# Mutating a nanobody against a PEP-utilising enzyme mobile domain

The target was a PEP-utilising enzyme mobile domain-containing protein from the Patescibacteria group.

Target sequence: MGNKVLLKGTGASPGIVRGIVRLVKFQEEVEMLSQGEILVTSFINPDFVSSIKRNPKISGIITDKGGATCHAAIIAREFKISYIAGAAGATKRLKNNLEVIIDGGKGIIYEAPQ

Starting nanobody, numbered sequentially along the chain: EVQLVESGGGLVQAGGFLRLSCELRGSTFDFYINAWFRQAPGKEREFVAGMFSSGDYAEFVKGRFTISRDNAKSTVYLQMSSLKPEDTAIYFCARTEFYGRITEPSAMDYWGRGTQVTVSS

Computed backbone of the complex, before any changes:
Amino acid sequence: MGNKVLLKGTGASPGIVRGIVRLVKFQEEVEMLSQGEILVTSFINPDFVSSIKRNPKISGIITDKGGATCHAAIIAREFKISYIAGAAGATKRLKNNLEVIIDGGKGIIYEAPQ
Amino acid sequence: EVQLVESGGGLVQAGGFLRLSCELRGSTFDFYINAWFRQAPGKEREFVAGMFSSGDYAEFVKGRFTISRDNAKSTVYLQMSSLKPEDTAIYFCARTEFYGRITEPSAMDYWGRGTQVTVSS
């Protein structure tokens, strides 16, 4: 029996990652995230990209908007950060501190095993 | 102490079938992820299959292997079919509670001793 699928989006950077959801509104919060945390936000702007570059050890990214060819996706691939873009409703449906498994290649977000 | 005990390896002809078992022993916290890795002579350990969803597989097995779990027996299985000589390796059961990339050998917290699978031509 497999894990429950919570959401789907576009696979923007490959990697199967177990992590904890962190809902983020402001780019300075990105620099406080650690390994094992997954950045969840509506959209990645240039300030977020800069913050990701300064803290590349985060394990994953999920955004409501965006696609596989965006600048954030290129940076995520360079740093081996799993990234799912265009997962509509992610910021509303994924609660802060939720444990998930994400597949950044297939664009699938699963509930983590209990 | 957590222990992983593999069994079911052996010698089999190409095109054949094997079922590997991994029994989990010891009391542990239930956040774990189970996976199979393999290591051929002179090569690094590589991911084969994991219980991340209904089953996640390395590309080189192309639907020939199936991972499954029997919770009542605390056992994870790897059903291998259409075996090829290239599948010859020591197969390791592994387990992790790691947050991060979970298909890397370095992410595994516990390893079994491995079971030899040899596929003859």

All structures and binding outcomes described here came from computation, and none was measured.

Design 1. I102V, in CDR3, left predicted binding about the same as in the starting nanobody, which remained the template for further mutations. I102 had formed a backbone hydrogen bond with target I16 and rested against I16 and R18. The shorter valine lost R18 but kept the rest, suggesting that this side-chain contact was dispensable.

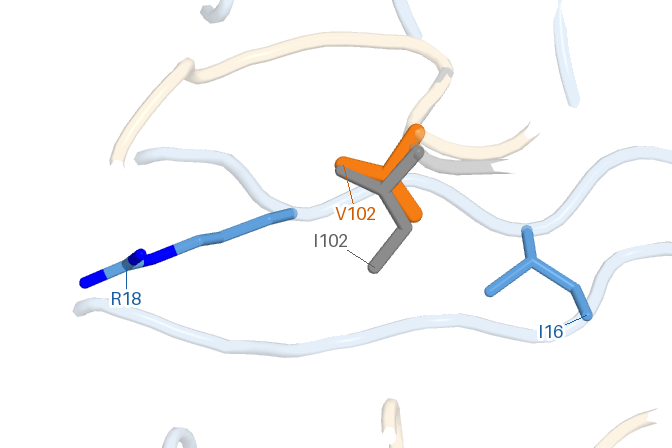
I102V beside target I16 and R18, with the old side chain gray, the new one orange and target residues blue. Only one of the repeated predictions is pictured each time, with dashes for its possible hydrogen bonds; the description keeps to bonds found in a majority of the models.

Design 2. The CDR3 mutation R101V was predicted to destabilize the complex. R101 had hydrogen-bonded to the backbone of target P14 and K80 while lying against K80. The variant could not be placed reliably on the target, perhaps because valine has neither arginine's reach nor its side-chain hydrogen-bond donors.

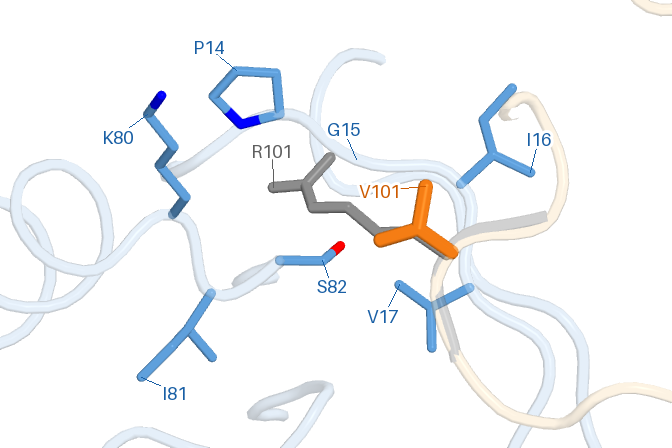
R101V near target P14, G15 and K80.

Design 3. F52L, in CDR2, gave a far poorer predicted binder. F52 had touched target I16 and made a backbone hydrogen bond to target N3. Leucine keeps the hydrophobic character, yet no dependable binding mode emerged, so the size or flat shape of the ring may have mattered.

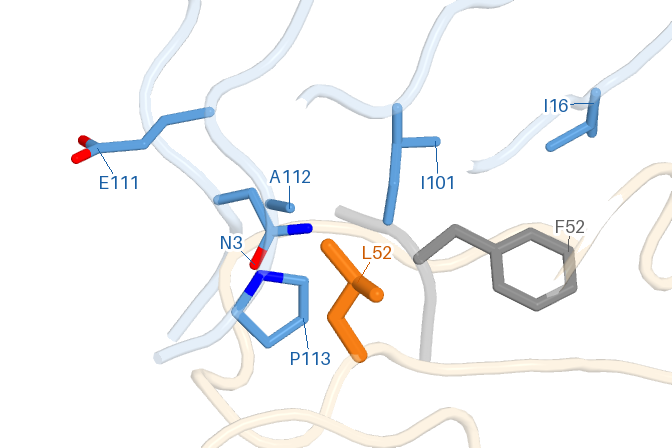
F52L overlaid on the template pose, near target N3, I16 and P113.

Design 4. S54N, also in CDR2, was expected to help and became the template. Serine and asparagine both only grazed target G2, so the local contacts did not explain the gain. Farther away, binder F98 newly met target Q35, which may reflect a small shift in how the nanobody sat.

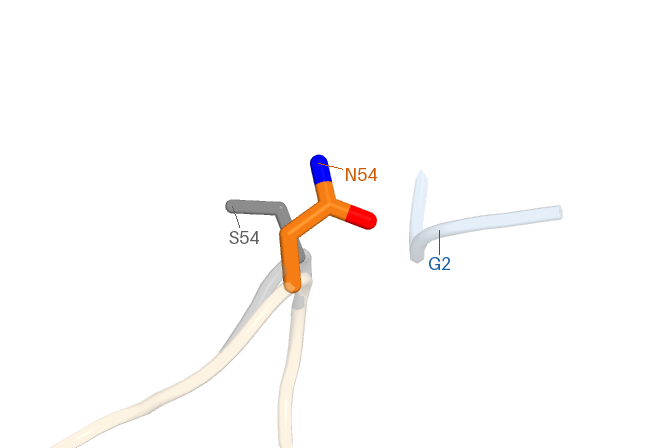
S54N beside target G2.

Design 5. With Y99D and R101F together in CDR3, the nanobody was predicted to bind far worse, and its placement became uncertain. Y99 had covered target R18, G19, I20 and E99, with a hydrogen bond to E99 and a backbone one to Q35. Aspartate removed that broad surface and could have repelled E99. Phenylalanine could not replace the hydrogen bonds of R101 to target P14 and K80. Either mutation might have been responsible.

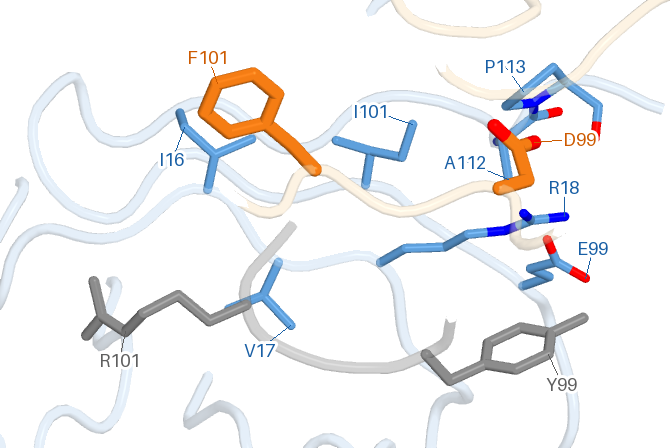
Y99D and R101F overlaid on the template pose, near target I16, R18 and E99.

Design 6. Pairing D56N in CDR2 with G100Y in CDR3 was expected to hurt greatly. D56 had leaned on target I16, close to the similarly charged target D103, while G100 shared a backbone hydrogen bond with target R18. Removing a like charge might seem helpful, but no convincing complex was modelled. A bulky tyrosine may have crowded the backbone pairing, although the two effects could not be separated.

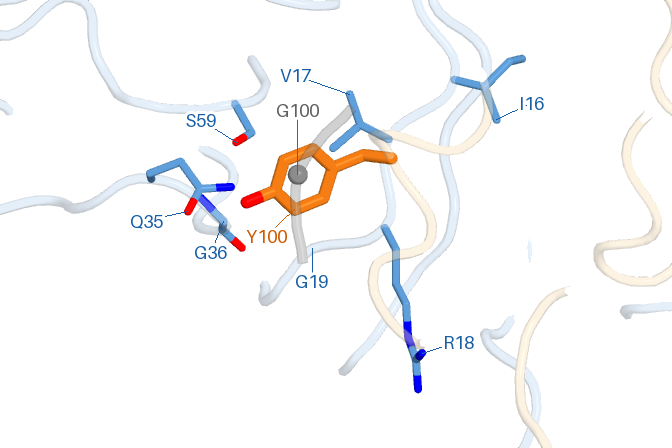
G100Y overlaid on the template pose, near target V17, R18 and G19.

Design 7. S53I, in CDR2, was predicted to destabilize the complex severely. The small serine had nestled against target Y110. Isoleucine left the binding mode unresolved, possibly because its branched, nonpolar side chain needed more room than this spot offered.

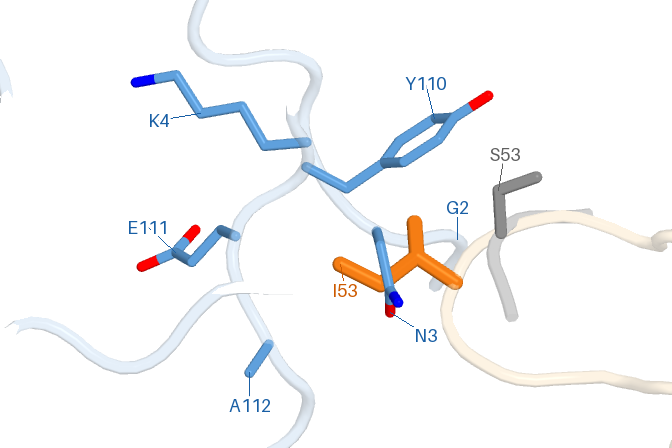
S53I overlaid on the template pose, near target N3 and Y110.

Design 8. A far poorer predicted binder resulted from D56E alone, with no trustworthy fit to the target. Aspartate had already held a negative charge near target D103 while touching I16. The extra methylene of glutamate may have carried that charge into a less favorable position.

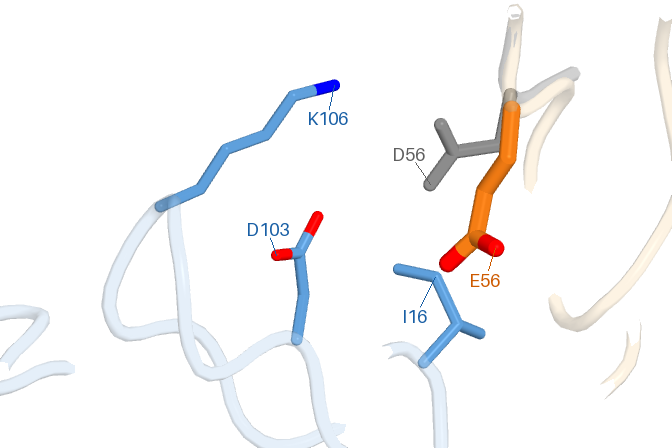
D56E overlaid on the template pose, near target I16, D103 and K106.

Design 9. D56W made little difference to predicted binding and was not kept. Tryptophan removed the like-charge pairing with target D103, retained I16 and reached target I101. Its neighbors rearranged: binder F52 left target I16 for N3 and P113, and binder N54 replaced S53 against target Y110. These gains and losses may have canceled. Position 56 evidently had room for a large ring, so size alone was unlikely to explain the glutamate result.

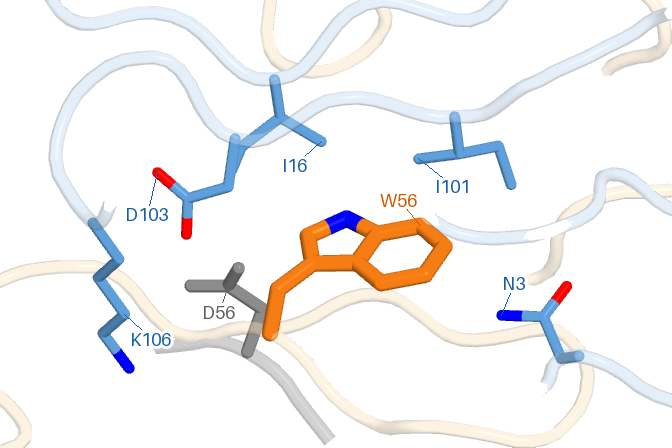
D56W among target I16, I101 and D103.

Design 10. The combination of D30E in CDR1 and D56S in CDR2 was predicted to bind much worse, and the nanobody had no clear position on the target. D30 had only brushed target Q114, whereas D56 lay on I16. Serine may have offered I16 too little surface, but a contribution from D30E could not be excluded.

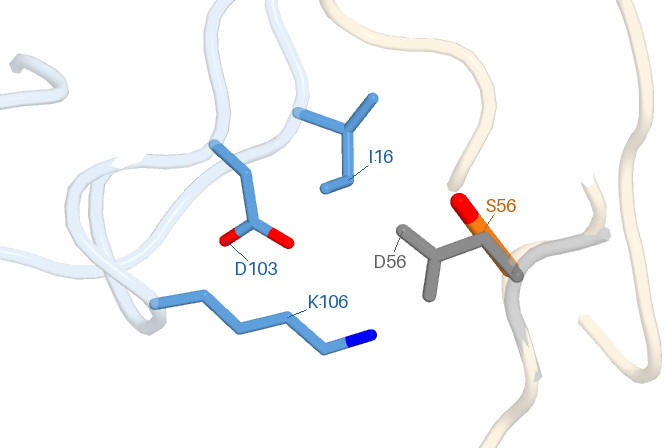
D56S overlaid on the template pose, near target I16, D103 and K106.

Design 11. Y99W was expected to hurt substantially. Tyrosine had spread across target R18 through I20 and hydrogen-bonded to target E99. Tryptophan is also aromatic, but it is larger and lacks the hydroxyl, and it yielded no credible complex. Together with design 5, this suggested a site that needed tyrosine's particular shape and polarity.

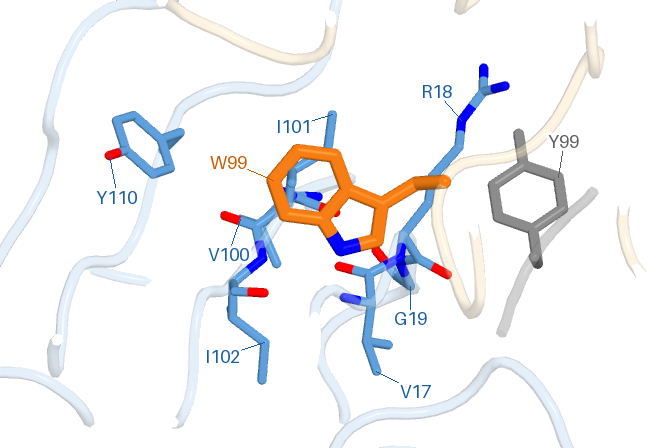
Y99W overlaid on the template pose, near target V17, R18 and G19.

Design 12. R101S was predicted to destabilize the complex sharply, leaving no reliable bound arrangement. Serine can donate a hydrogen bond, but was probably too short to reach the backbone of target P14 and K80 as arginine had. Like valine and phenylalanine, it lacked a long arm with a polar tip.

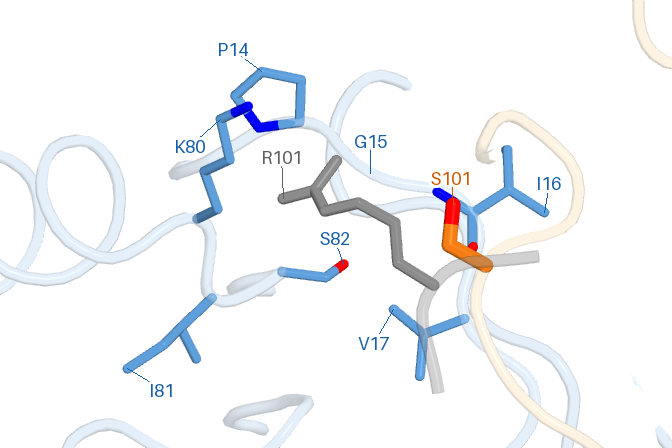
R101S overlaid on the template pose, near target P14, G15 and K80.

Design 13. I33P, in CDR1, made the nanobody a much poorer predicted binder. I33 had sat against target R18 and P113. Proline restricts the backbone and removes its amide hydrogen, so a distorted CDR1 could explain why the variant found no well-defined fit.

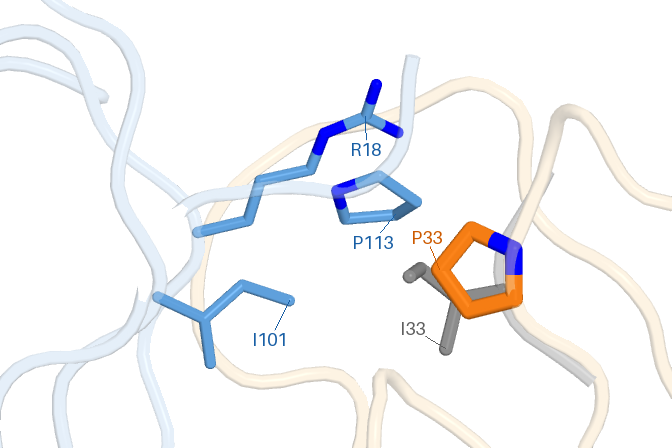
I33P overlaid on the template pose, near target R18 and P113.

Design 14. F31R in CDR1 together with I102L in CDR3 was predicted to bind far better, and both entered the template. R31 kept the backbone hydrogen bond that F31 had made to target R18 and added a salt bridge to target E99, despite bringing a positive charge near R18. L102 preserved the backbone bond with target I16 and the contact with R18, but no longer pressed against I16. Elsewhere, binder N54 gained a hydrogen bond to the backbone of target N3, and binder T103 lost touch with target I16. The salt bridge was a plausible source of the gain, though neither mutation was tested alone.

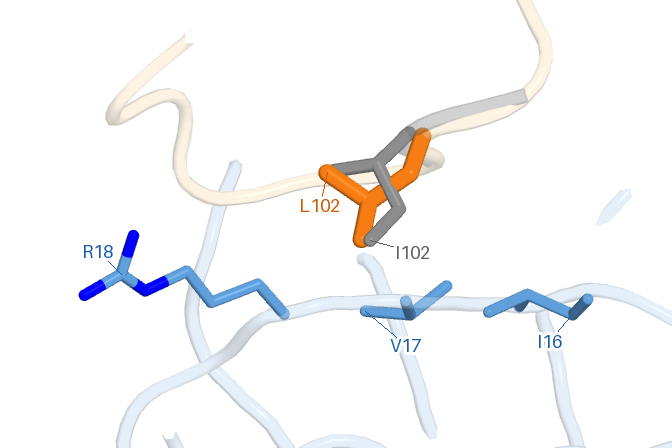
I102L beside target I16, V17 and R18.

Design 15. Combining the reversion R31F with G100Y was expected to hurt badly, and the modelled placement was unreliable. Phenylalanine could not form the salt bridge to target E99, and tyrosine again added bulk where G100 paired with the backbone of target R18. F31 had been compatible with earlier complexes, and design 6 also carried G100Y, so the tyrosine was a likely contributor. This design therefore did not establish the value of R31 by itself.

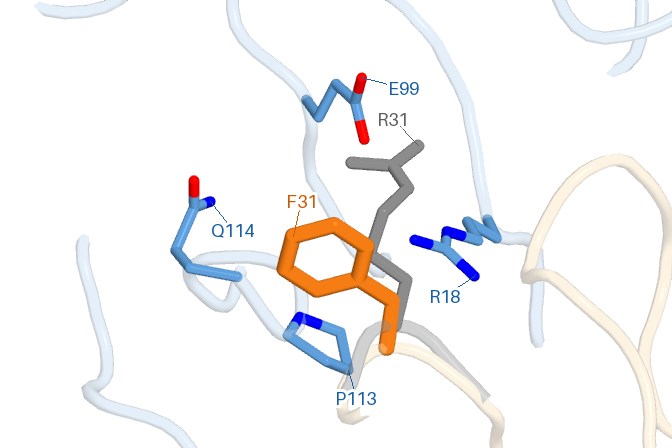
R31F overlaid on the template pose, near target R18, E99 and Q114.

Design 16. I33V was predicted to stabilize the complex and was kept. In the template, I33 touched target R18, whereas the smaller valine touched target P113 instead. Unlike proline, valine retained an ordinary backbone and isoleucine's branching. Trimming the side chain may have eased the fit beside R18, though the contacts alone did not settle this.

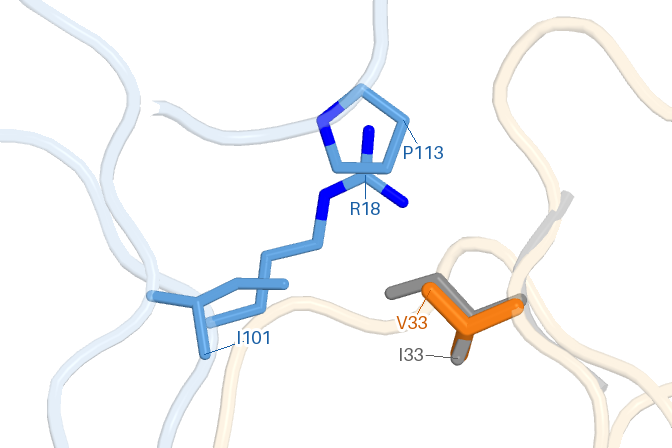
I33V near target R18, I101 and P113.

Design 16 was the best overall. It carried F31R, I33V, S54N and I102L, had a confidently modelled interface, and was predicted to bind far better than the starting nanobody.

Final sequence: EVQLVESGGGLVQAGGFLRLSCELRGSTFDRYVNAWFRQAPGKEREFVAGMFSNGDYAEFVKGRFTISRDNAKSTVYLQMSSLKPEDTAIYFCARTEFYGRLTEPSAMDYWGRGTQVTVSS

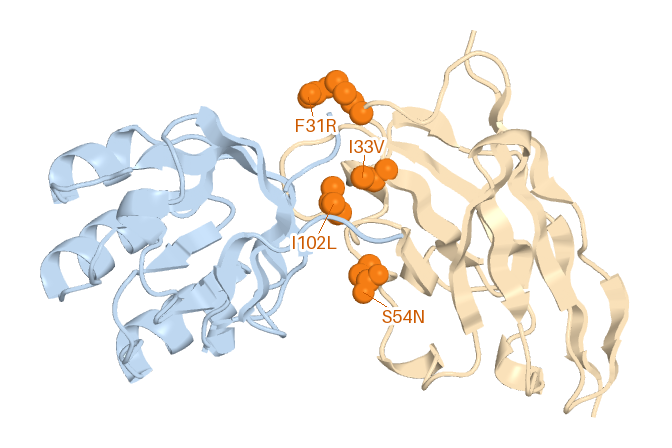
The final complex, with the target pale blue, the binder pale orange and the side chains that differ from the start as orange spheres.

Against this target, the predictions favored a CDR3 that paired its backbone with the strand containing target I16 and R18, using glycine at binder position 100 and an aliphatic residue at 102. On either side of that glycine, they favored Y99 covering target R18 and I20 and bonding to E99, and R101 reaching the backbone of target P14. In CDR1, they favored a compact valine at 33 against target P113 and, alongside L102, an arginine at 31 facing target E99. In CDR2, the preferred residues were F52 against target I16, a small S53 beside target Y110 and asparagine at 54, with aspartate or tryptophan tolerated at 56.

The predictions argued against replacing binder F52, Y99 or R101, and against proline at 33, isoleucine at 53 or glutamate at 56. Bulk at position 100 also looked unfavorable, although it was only tried together with other mutations.